# Mutating an antibody Fv against a Tepidicaulis marinus protein

The starting design is an antibody Fv whose heavy chain (HC) and light chain (LC) sit across a largely helical face of a conserved protein from Tepidicaulis marinus. Every structure and outcome here is computed, and none comes from measurement.

Target: MGDPMTDQASHDWDRIRILYELKRAGVASFYALDRSHKLPLSTCSKAASIPNTRGERVIAKALGRPPHQIWPSRYDAKGRRLRPQPAENYKQRAEGRHCQIGEAA

Starting design: VH: EVQLQQSGPELEKPGASVKISCMASGYTFTDYAMNWVKQSNGKSLEWIGNILPYWEEARYNQKFKDKATLTVDKSSSTAYMQLKSLTSEDSAVYYCARSGGYTGSYTYFAYWGQGTSVTVSS VL: DIVMTQSPATLSVTPGDRVSLSCRASQSISDRLHWYQQKSHESPRLLIKYASESVIPSRFSGSGSGSDFTLSINSVEPEDVGVYYCQNYGPFTTTFGSGTKLEIK

Structure prediction before any mutation:
């Protein structure tokens, strides 16, 4: 039996929830995270919507959580990142490519 | 039920090192940051730092970065704090405290260990 | 660094009194303020998170936002004796107030 205060997501957190939780942690915006970690612009904002390895790590650390707790669809049961990512993970920012459609490890 | 069980009291000499443990149960150890807090003179509370067990990465209050080392053992769900080069200023009660929370926030300390007394004397 | 100033340092009351404890931040911290109770020979215990969100239904309530915060006890009981701490959390550090000791006359 787990902690009743555990926030285990069955679905990926949406952008609004991620930003809300970041603000409650004292992080003003995705832009602020990009700047403080010397990331290219929009890295964390994009990671909230589509797979982006570095932005996922930065957001997850800022929230003090494993990334598979935030984006279950992007990771396997052991917390390893799926490669390739399911095509549906790119729907909001899809570039119209499926060249990485293959078996997940 | 979440529980944090700390190791027992320590009596040490100046210049020595001590390692305090905090064994966690009742939750998934790697899902939450573990914080360490110093209480001096039975009142003053100071945050030492925290560790993110998933990555085994620590962050430190600048005041303590050269005093404390935070580690974890994922297999035993145990967090550790080592204090080095002990002086009488290090005599205090030390707590581990897990970040909360049910609402997805981790900024408050929802669960605390019972405390470990460290006394540094001649 | 943000300084948390608690007042009064000691508060002596009669059972049944309604009392208020003050915590002031040296700059605005929005609602990122938490209240703890520590009874003699015990660990701190979280009472209020995010200024006003009660952890347990009780005689304790919190109010305030920005830089001025109040913990209220609507009818003090002898078991409320202890020290009350406020805590500010930021993305890189956390700061506690010096505490208000509550005692019974």
């Amino acid at each position: 039996m787990g902690d009743p205060m555990t926030d285990q997501a069955s679905h990926d957190w949406d952008r609004i929830r991620i930003l809300y939780e970041l603000k409650r942690a004292g992080v003003a915006s995705f832009y602020a995270l990009d700047r403080s970690h010397k990331l290219p612009l929009s890295t964390c904002s994009k990671a909230a919507s589509i797979p982006n390895t570095r932005g996922e790590r930065v957001i997850a650390k800022a929230l003090g959580r494993p990334p598979h707790q935030i984006w279950p669809s992007r990771y396997d049961a052991k917390g390893r990142r799926l490669r390739p990512q399911p095509a549906e993970n790119y729907k909001q920012r899809a570039e119209g490519r499926h060249c990485q459609i293959g078996e997940a490890a | 039920e979440v529980q944090l069980q700390q190791s027992g009291p320590e009596l040490e000499k100046p210049g020595a090192s001590v390692k305090i443990s905090c064994m966690a149960s009742g939750y998934t150890f790697t899902d939450y940051a573990m914080n360490w807090v110093k209480q001096s003179n039975g009142k003053s509370l100071e945050w030492i730092g925290n560790i993110l067990p998933y990555w085994e990465e620590a962050r430190y209050n600048q005041k303590f970065k050269d005093k404390a080392t935070l580690t974890v053992d994922k297999s035993s769900s145990t967090a550790y704090m080592q204090l080095k080069s002990l002086t009488s200023e290090d005599s205090a009660v030390y707590y581990c405290a897990r970040s909360g929370g049910y609402t997805g926030s981790y900024t408050y300390f929802a669960y605390w260990g019972q405390g470990t007394s460290v006394t540094v004397s001649s | 660094d943000i300084v948390m100033t608690q007042s009064p340092a000691t508060l002596s009351v009669t059972p049944g009194d309604r009392v208020s404890l003050s915590c002031r931040a040296s700059q605005s911290i929005s609602d990122r303020l938490h209240w703890y109770q520590q009874k003699s020979h015990e660990s701190p215990r979280l009472l209020i998170k995010y200024a006003s969100e009660s952890v347990i239904p009780s005689r304790f309530s919190g109010s305030g936002s920005g830089s001025d915060f109040t913990l209220s006890i609507n009818s003090v009981e002898p078991e409320d004796v202890g020290v009350y701490y406020c805590q500010n959390y930021g993305p890189f550090t956390t700061t506690f107030g010096s505490g208000t000791k509550l005692e019974i006359k």

Numbering is sequential along each chain, and residues without an HC or LC prefix are the target's. CDR-H2 covers a patch around Lys61 and Pro67, CDR-H3 reaches Ala25 and Ala62 to Arg65, and the LC gathers around Arg24 and Gly26. Each step is compared with the template, the best design so far, which stays unless a replacement is named.

## Step 1: HC T107E and HC Y111L

What do glutamate and leucine do in CDR-H3? They are expected to reduce affinity sharply. HC Thr107 rests against Ala25, while HC Tyr111 has no stable contact. The variant cannot be placed reliably, perhaps because a charge suits alanine's nonpolar surface poorly.

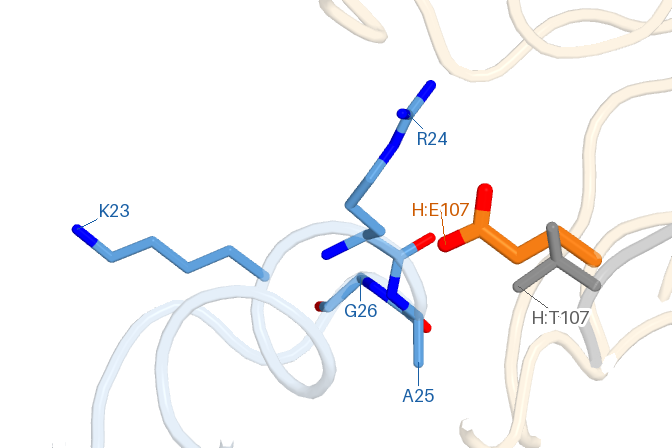
HC T107E near Arg24 and Ala25, overlaid on the template's pose, with the old side chain gray, the new orange and the target blue. Dashes in these pictures mark polar contacts in a single prediction; a bond that most other predictions lack is treated as absent in the text.

## Step 2: HC Y54N and HC G104R

How does trading a ring for an amide, and glycine for arginine, play out? Binding is predicted to diminish greatly. HC Tyr54 lies against Pro66, Pro67 and His68 and hydrogen-bonds to the Gly79 backbone, while the HC Gly104 backbone bonds to Arg65. No dependable pose emerges; lost ring packing or added bulk and charge could be responsible.

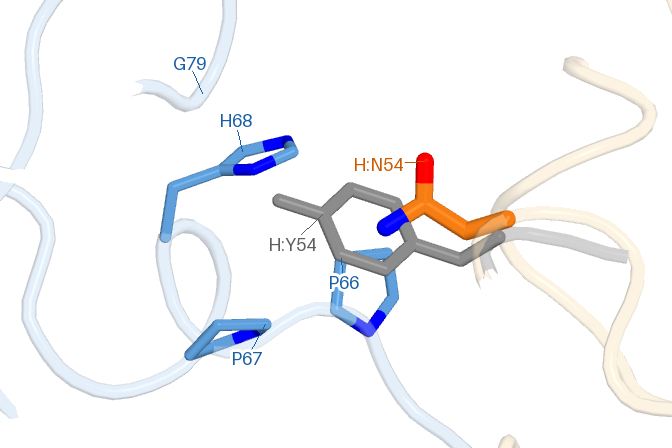
HC Y54N near Pro66, Pro67, His68 and Gly79, overlaid on the template's pose.

## Step 3: HC T103N and HC T107L

What follows from replacing two CDR-H3 threonines? Predicted affinity hardly moves. HC residue 103 goes from grazing Glu21 to grazing Asp7, HC Leu107 keeps the Ala25 contact, and HC Leu52 picks up Gly64. Ala25 apparently accepts a larger nonpolar neighbor.

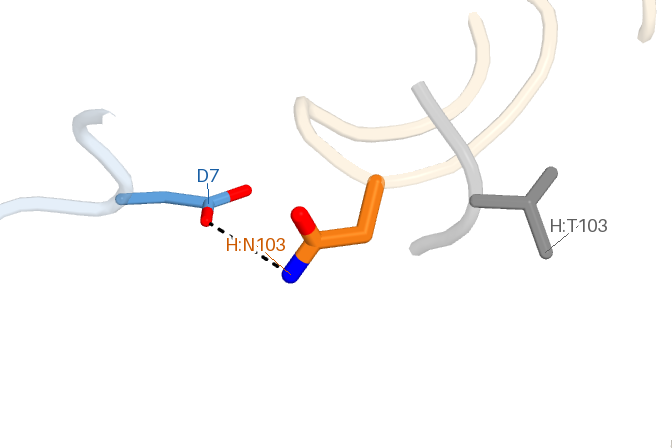
HC T103N beside Asp7.

## Step 4: HC E57R and HC T107S

What about a charge reversal in CDR-H2 and a smaller CDR-H3 side chain? This is expected to hurt badly, and the pose becomes uncertain. HC Glu57 forms salt bridges with the target's Arg57 and Lys61, which would probably repel arginine. Serine also removes a methyl group beside Ala25.

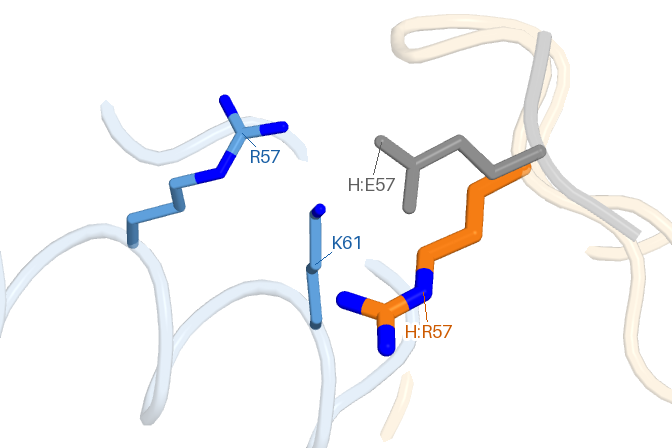
HC E57R near the target's Arg57 and Lys61, overlaid on the template's pose.

## Step 5: HC D31Y and HC Y106H

How do new rings in CDR-H1 and CDR-H3 fare? They are predicted to boost binding and enter the template. HC Asp31 touches Gln69, whereas tyrosine also reaches Pro66 and His68. HC Tyr106 sits on Ala62 and Leu63; histidine spans Leu63 to Arg65, hydrogen-bonding to Arg65 and the Leu63 backbone. Either mutation could supply the gain.

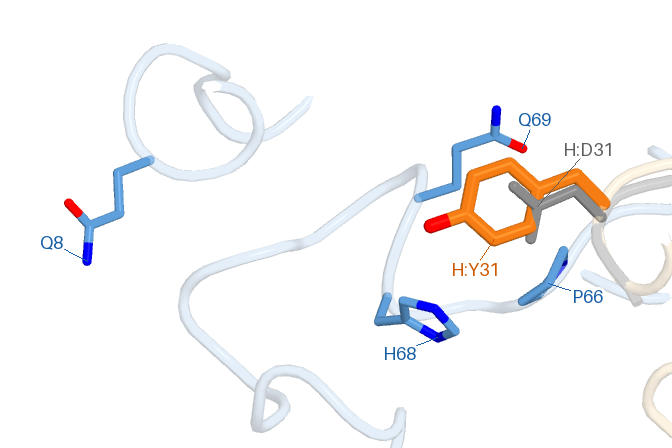
HC D31Y with Pro66, His68 and Gln69.

## Step 6: HC Y102N and LC Y89L

What happens when each CDR3 gives up a tyrosine? The pair is expected to enhance affinity and is carried forward. HC Tyr102 only brushes Arg65 and Gln69, while HC Asn102 bonds to Arg65 through its backbone. However, LC Leu89 loosens the Ala25 contact, and hydrogen bonds from HC Gly104 to Arg65 and HC His106 to Leu63 disappear. The contacts leave the gain unexplained.

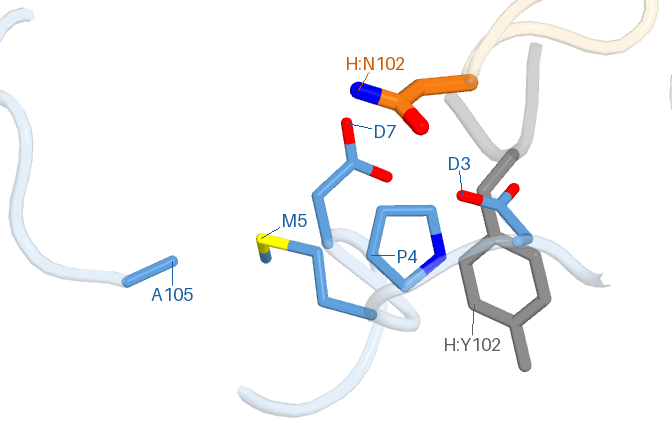
HC Y102N near Asp3, Met5 and Asp7.

## Step 7: HC Y31D and HC Y32G

How does CDR-H1 respond to exchanging these tyrosines? Expected affinity stays level. HC Asp31 replaces packing against Pro66 and Gln69 with a hydrogen bond to Gln69, which may compensate. HC residue 32 skims Gly64 in both forms.

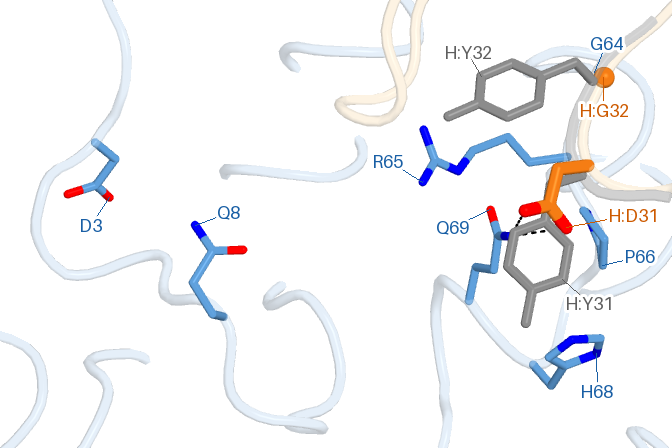
HC Y31D and HC Y32G near Gly64, Pro66 and Gln69.

## Step 8: HC T30S and HC R59K

What comes of conservative swaps in CDR-H1 and CDR-H2? Binding is predicted to remain about the same. HC residue 30 still just reaches Pro66, and HC Lys59 drops arginine's faint contact with Lys61. Both positions seem peripheral.

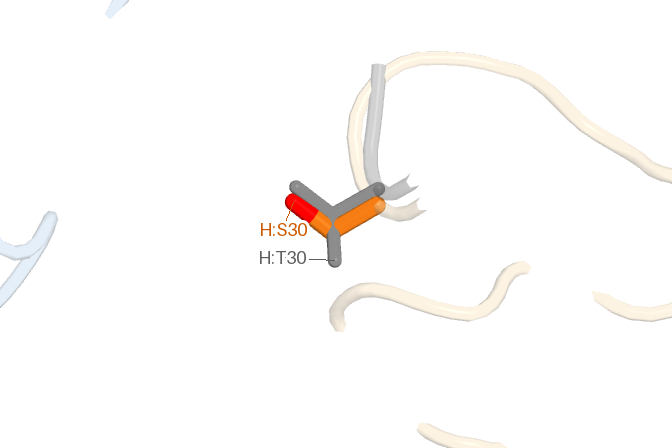
HC T30S, with no target residue near enough to draw.

## Step 9: HC Y31T and LC R32S

What do small hydroxyl side chains do in the CDR1 loops? They are expected to hurt. HC Thr31 still meets Pro66 and Gln69, while LC Ser32 trades arginine's packing on Gly26 for a hydrogen bond to the Arg24 backbone. Reduced surface coverage is a possible cause.

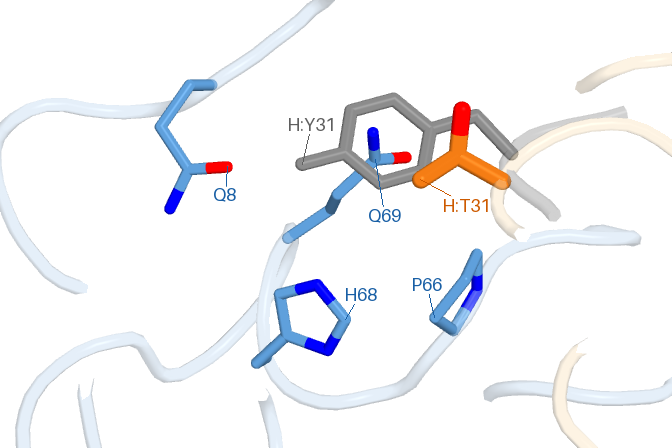
HC Y31T with Pro66, His68 and Gln69.

## Step 10: HC Y54N and HC G104Y

What if a tyrosine leaves CDR-H2 and another enters CDR-H3? A large reduction in affinity is expected. HC Asn54 retains Pro66 but loses Pro67, His68 and Gly79. HC Gly104 lies loosely along Leu63 to Arg65, whereas tyrosine meets Trp13 and Glu21, suggesting a displaced loop.

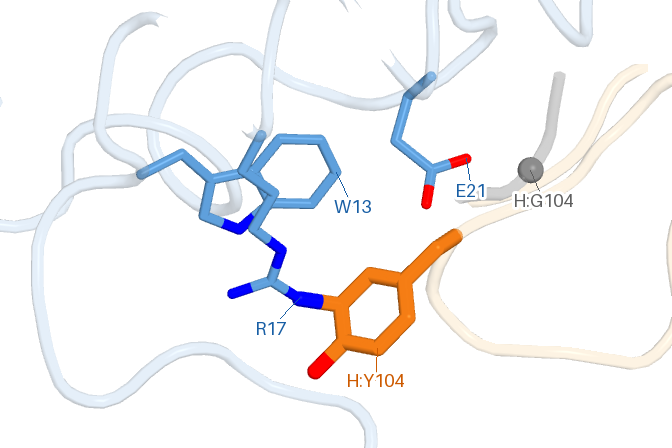
HC G104Y near Trp13, Arg17 and Glu21, with the template laid onto the new pose.

## Step 11: HC Y54F and LC P91Q

What results from removing a CDR-H2 hydroxyl and a CDR-L3 proline? Together they are predicted to boost binding, giving a new template. HC Phe54 keeps the Pro66 to His68 packing and rests against Gly79, so tyrosine's hydrogen bond seems dispensable. LC Gln91 keeps Val27 but releases Gly26. Hydrogen bonds from HC His106 to Arg65 and the HC Ser105 backbone to Glu21 appear and may contribute.

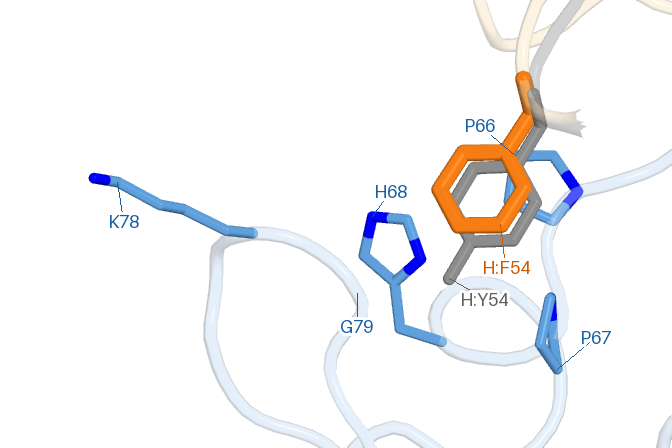
HC Y54F with Pro66, Pro67, His68 and Gly79.

## Step 12: HC Y31V and HC L52T

How do beta-branched residues suit CDR-H1 and CDR-H2? These are expected to hurt considerably. HC Val31 preserves the Pro66 and Gln69 contacts, but HC Thr52, perhaps too short, loses leucine's hold on Lys61. HC Ser105 and HC His106 also let go of Glu21 and Arg65, respectively.

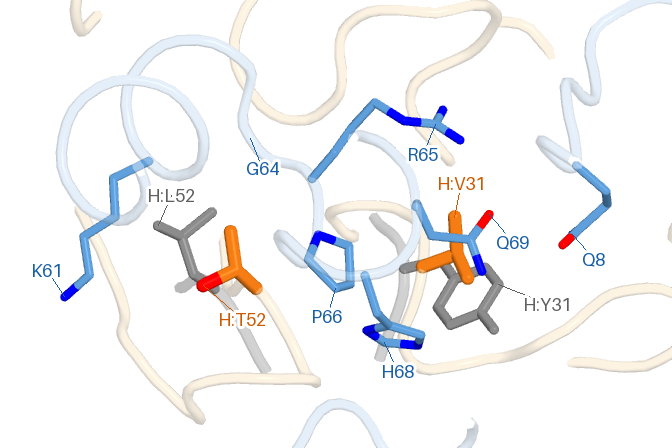
HC Y31V and HC L52T near Lys61, Pro66 and Gln69.

## Step 13: HC L52F and HC F54W

What do bulkier side chains do in CDR-H2? Predicted binding holds steady, although the pose shifts. HC Phe52 leaves Lys61 for Gly64 to Pro66, and HC Trp54 loses Pro67. HC Tyr31 gains His68, while HC Trp55 loses Arg65 and LC Gln91 loses Val27. The exchanges seem to balance.

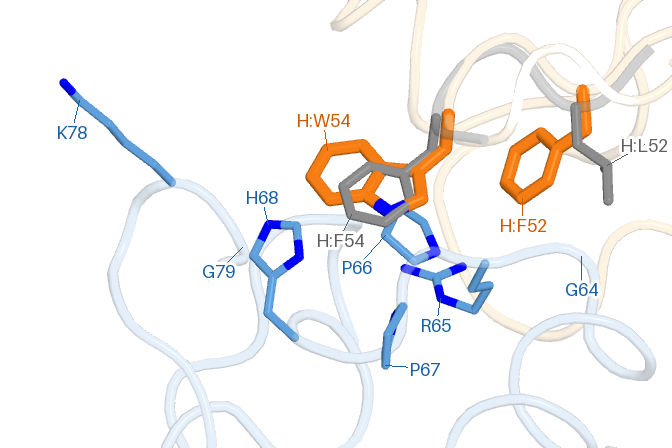
HC L52F and HC F54W along Gly64 to His68 and Gly79.

## Step 14: HC F54D and HC G104P

What is the effect of aspartate in CDR-H2 and proline in CDR-H3? Binding is predicted to diminish steeply, with no trustworthy pose. The template has HC Phe54 against Pro66 to His68 and the HC Gly104 backbone bonded to Arg65. Aspartate probably matches the prolines poorly, and proline may distort the loop.

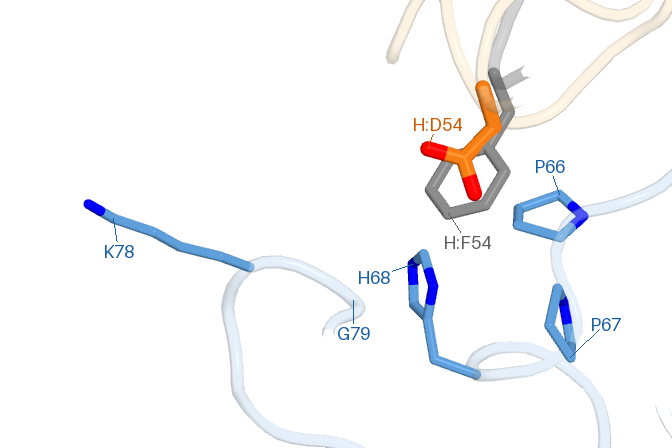
HC F54D near Pro66, Pro67, His68 and Gly79.

## Step 15: HC G104S and HC H106Y

How do serine and tyrosine fare in CDR-H3? Affinity is expected to be essentially unchanged. HC Ser104 loses the Arg65 bond and grazes Glu21, while HC Tyr106 swaps histidine's hydrogen bonds for packing along Ala62 to Gly64. HC Ser105 bonds to the Gly64 backbone instead of Glu21, suggesting an equivalent arrangement.

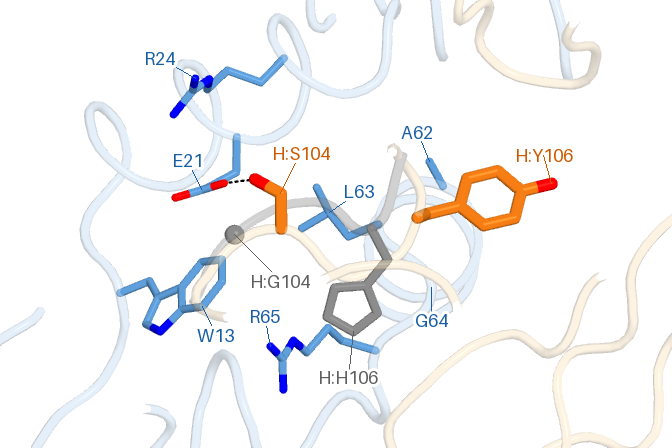
HC G104S and HC H106Y near Glu21 and Ala62 to Arg65.

## What this target wants from a binder

The best design comes from step 11 and carries HC D31Y, Y54F, Y102N and Y106H with LC Y89L and P91Q. Its interface is modelled confidently, and it is predicted to bind far better than the start.

Final design: VH: EVQLQQSGPELEKPGASVKISCMASGYTFTYYAMNWVKQSNGKSLEWIGNILPFWEEARYNQKFKDKATLTVDKSSSTAYMQLKSLTSEDSAVYYCARSGGNTGSHTYFAYWGQGTSVTVSS VL: DIVMTQSPATLSVTPGDRVSLSCRASQSISDRLHWYQQKSHESPRLLIKYASESVIPSRFSGSGSGSDFTLSINSVEPEDVGVYYCQNLGQFTTTFGSGTKLEIK

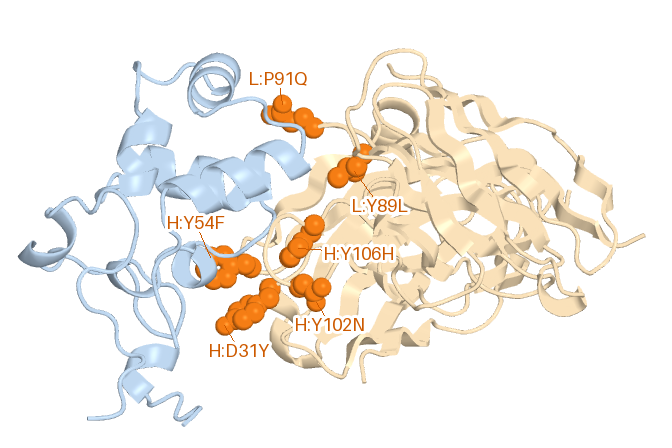
The final complex, target pale blue and binder pale orange, with side chains differing from the start as orange spheres.

The predictions favor an aromatic ring at HC 54 against Pro66 to His68, leucine or phenylalanine at HC 52, and glutamate at HC 57 facing Lys61. Along Gly64 and Arg65, they favor a small HC 104 and histidine or tyrosine at HC 106. Threonine or leucine at HC 107 suits Ala25, and tyrosine or aspartate at HC 31 suits Gln69.

HC Trp55 lies across Ala60, Lys61, Arg65 and Pro67, while LC Asp31, LC Tyr50 and LC Glu53 hold Arg24 through salt bridges, packing and hydrogen bonding. These positions carry much of the interface but go untested.

The predictions disfavor small polar residues at HC 54, bulk or proline at HC 104, positive charge at HC 57, glutamate or serine at HC 107, and short branched residues at HC 31 or HC 52. Each appears only in paired mutations, so individual blame remains an inference.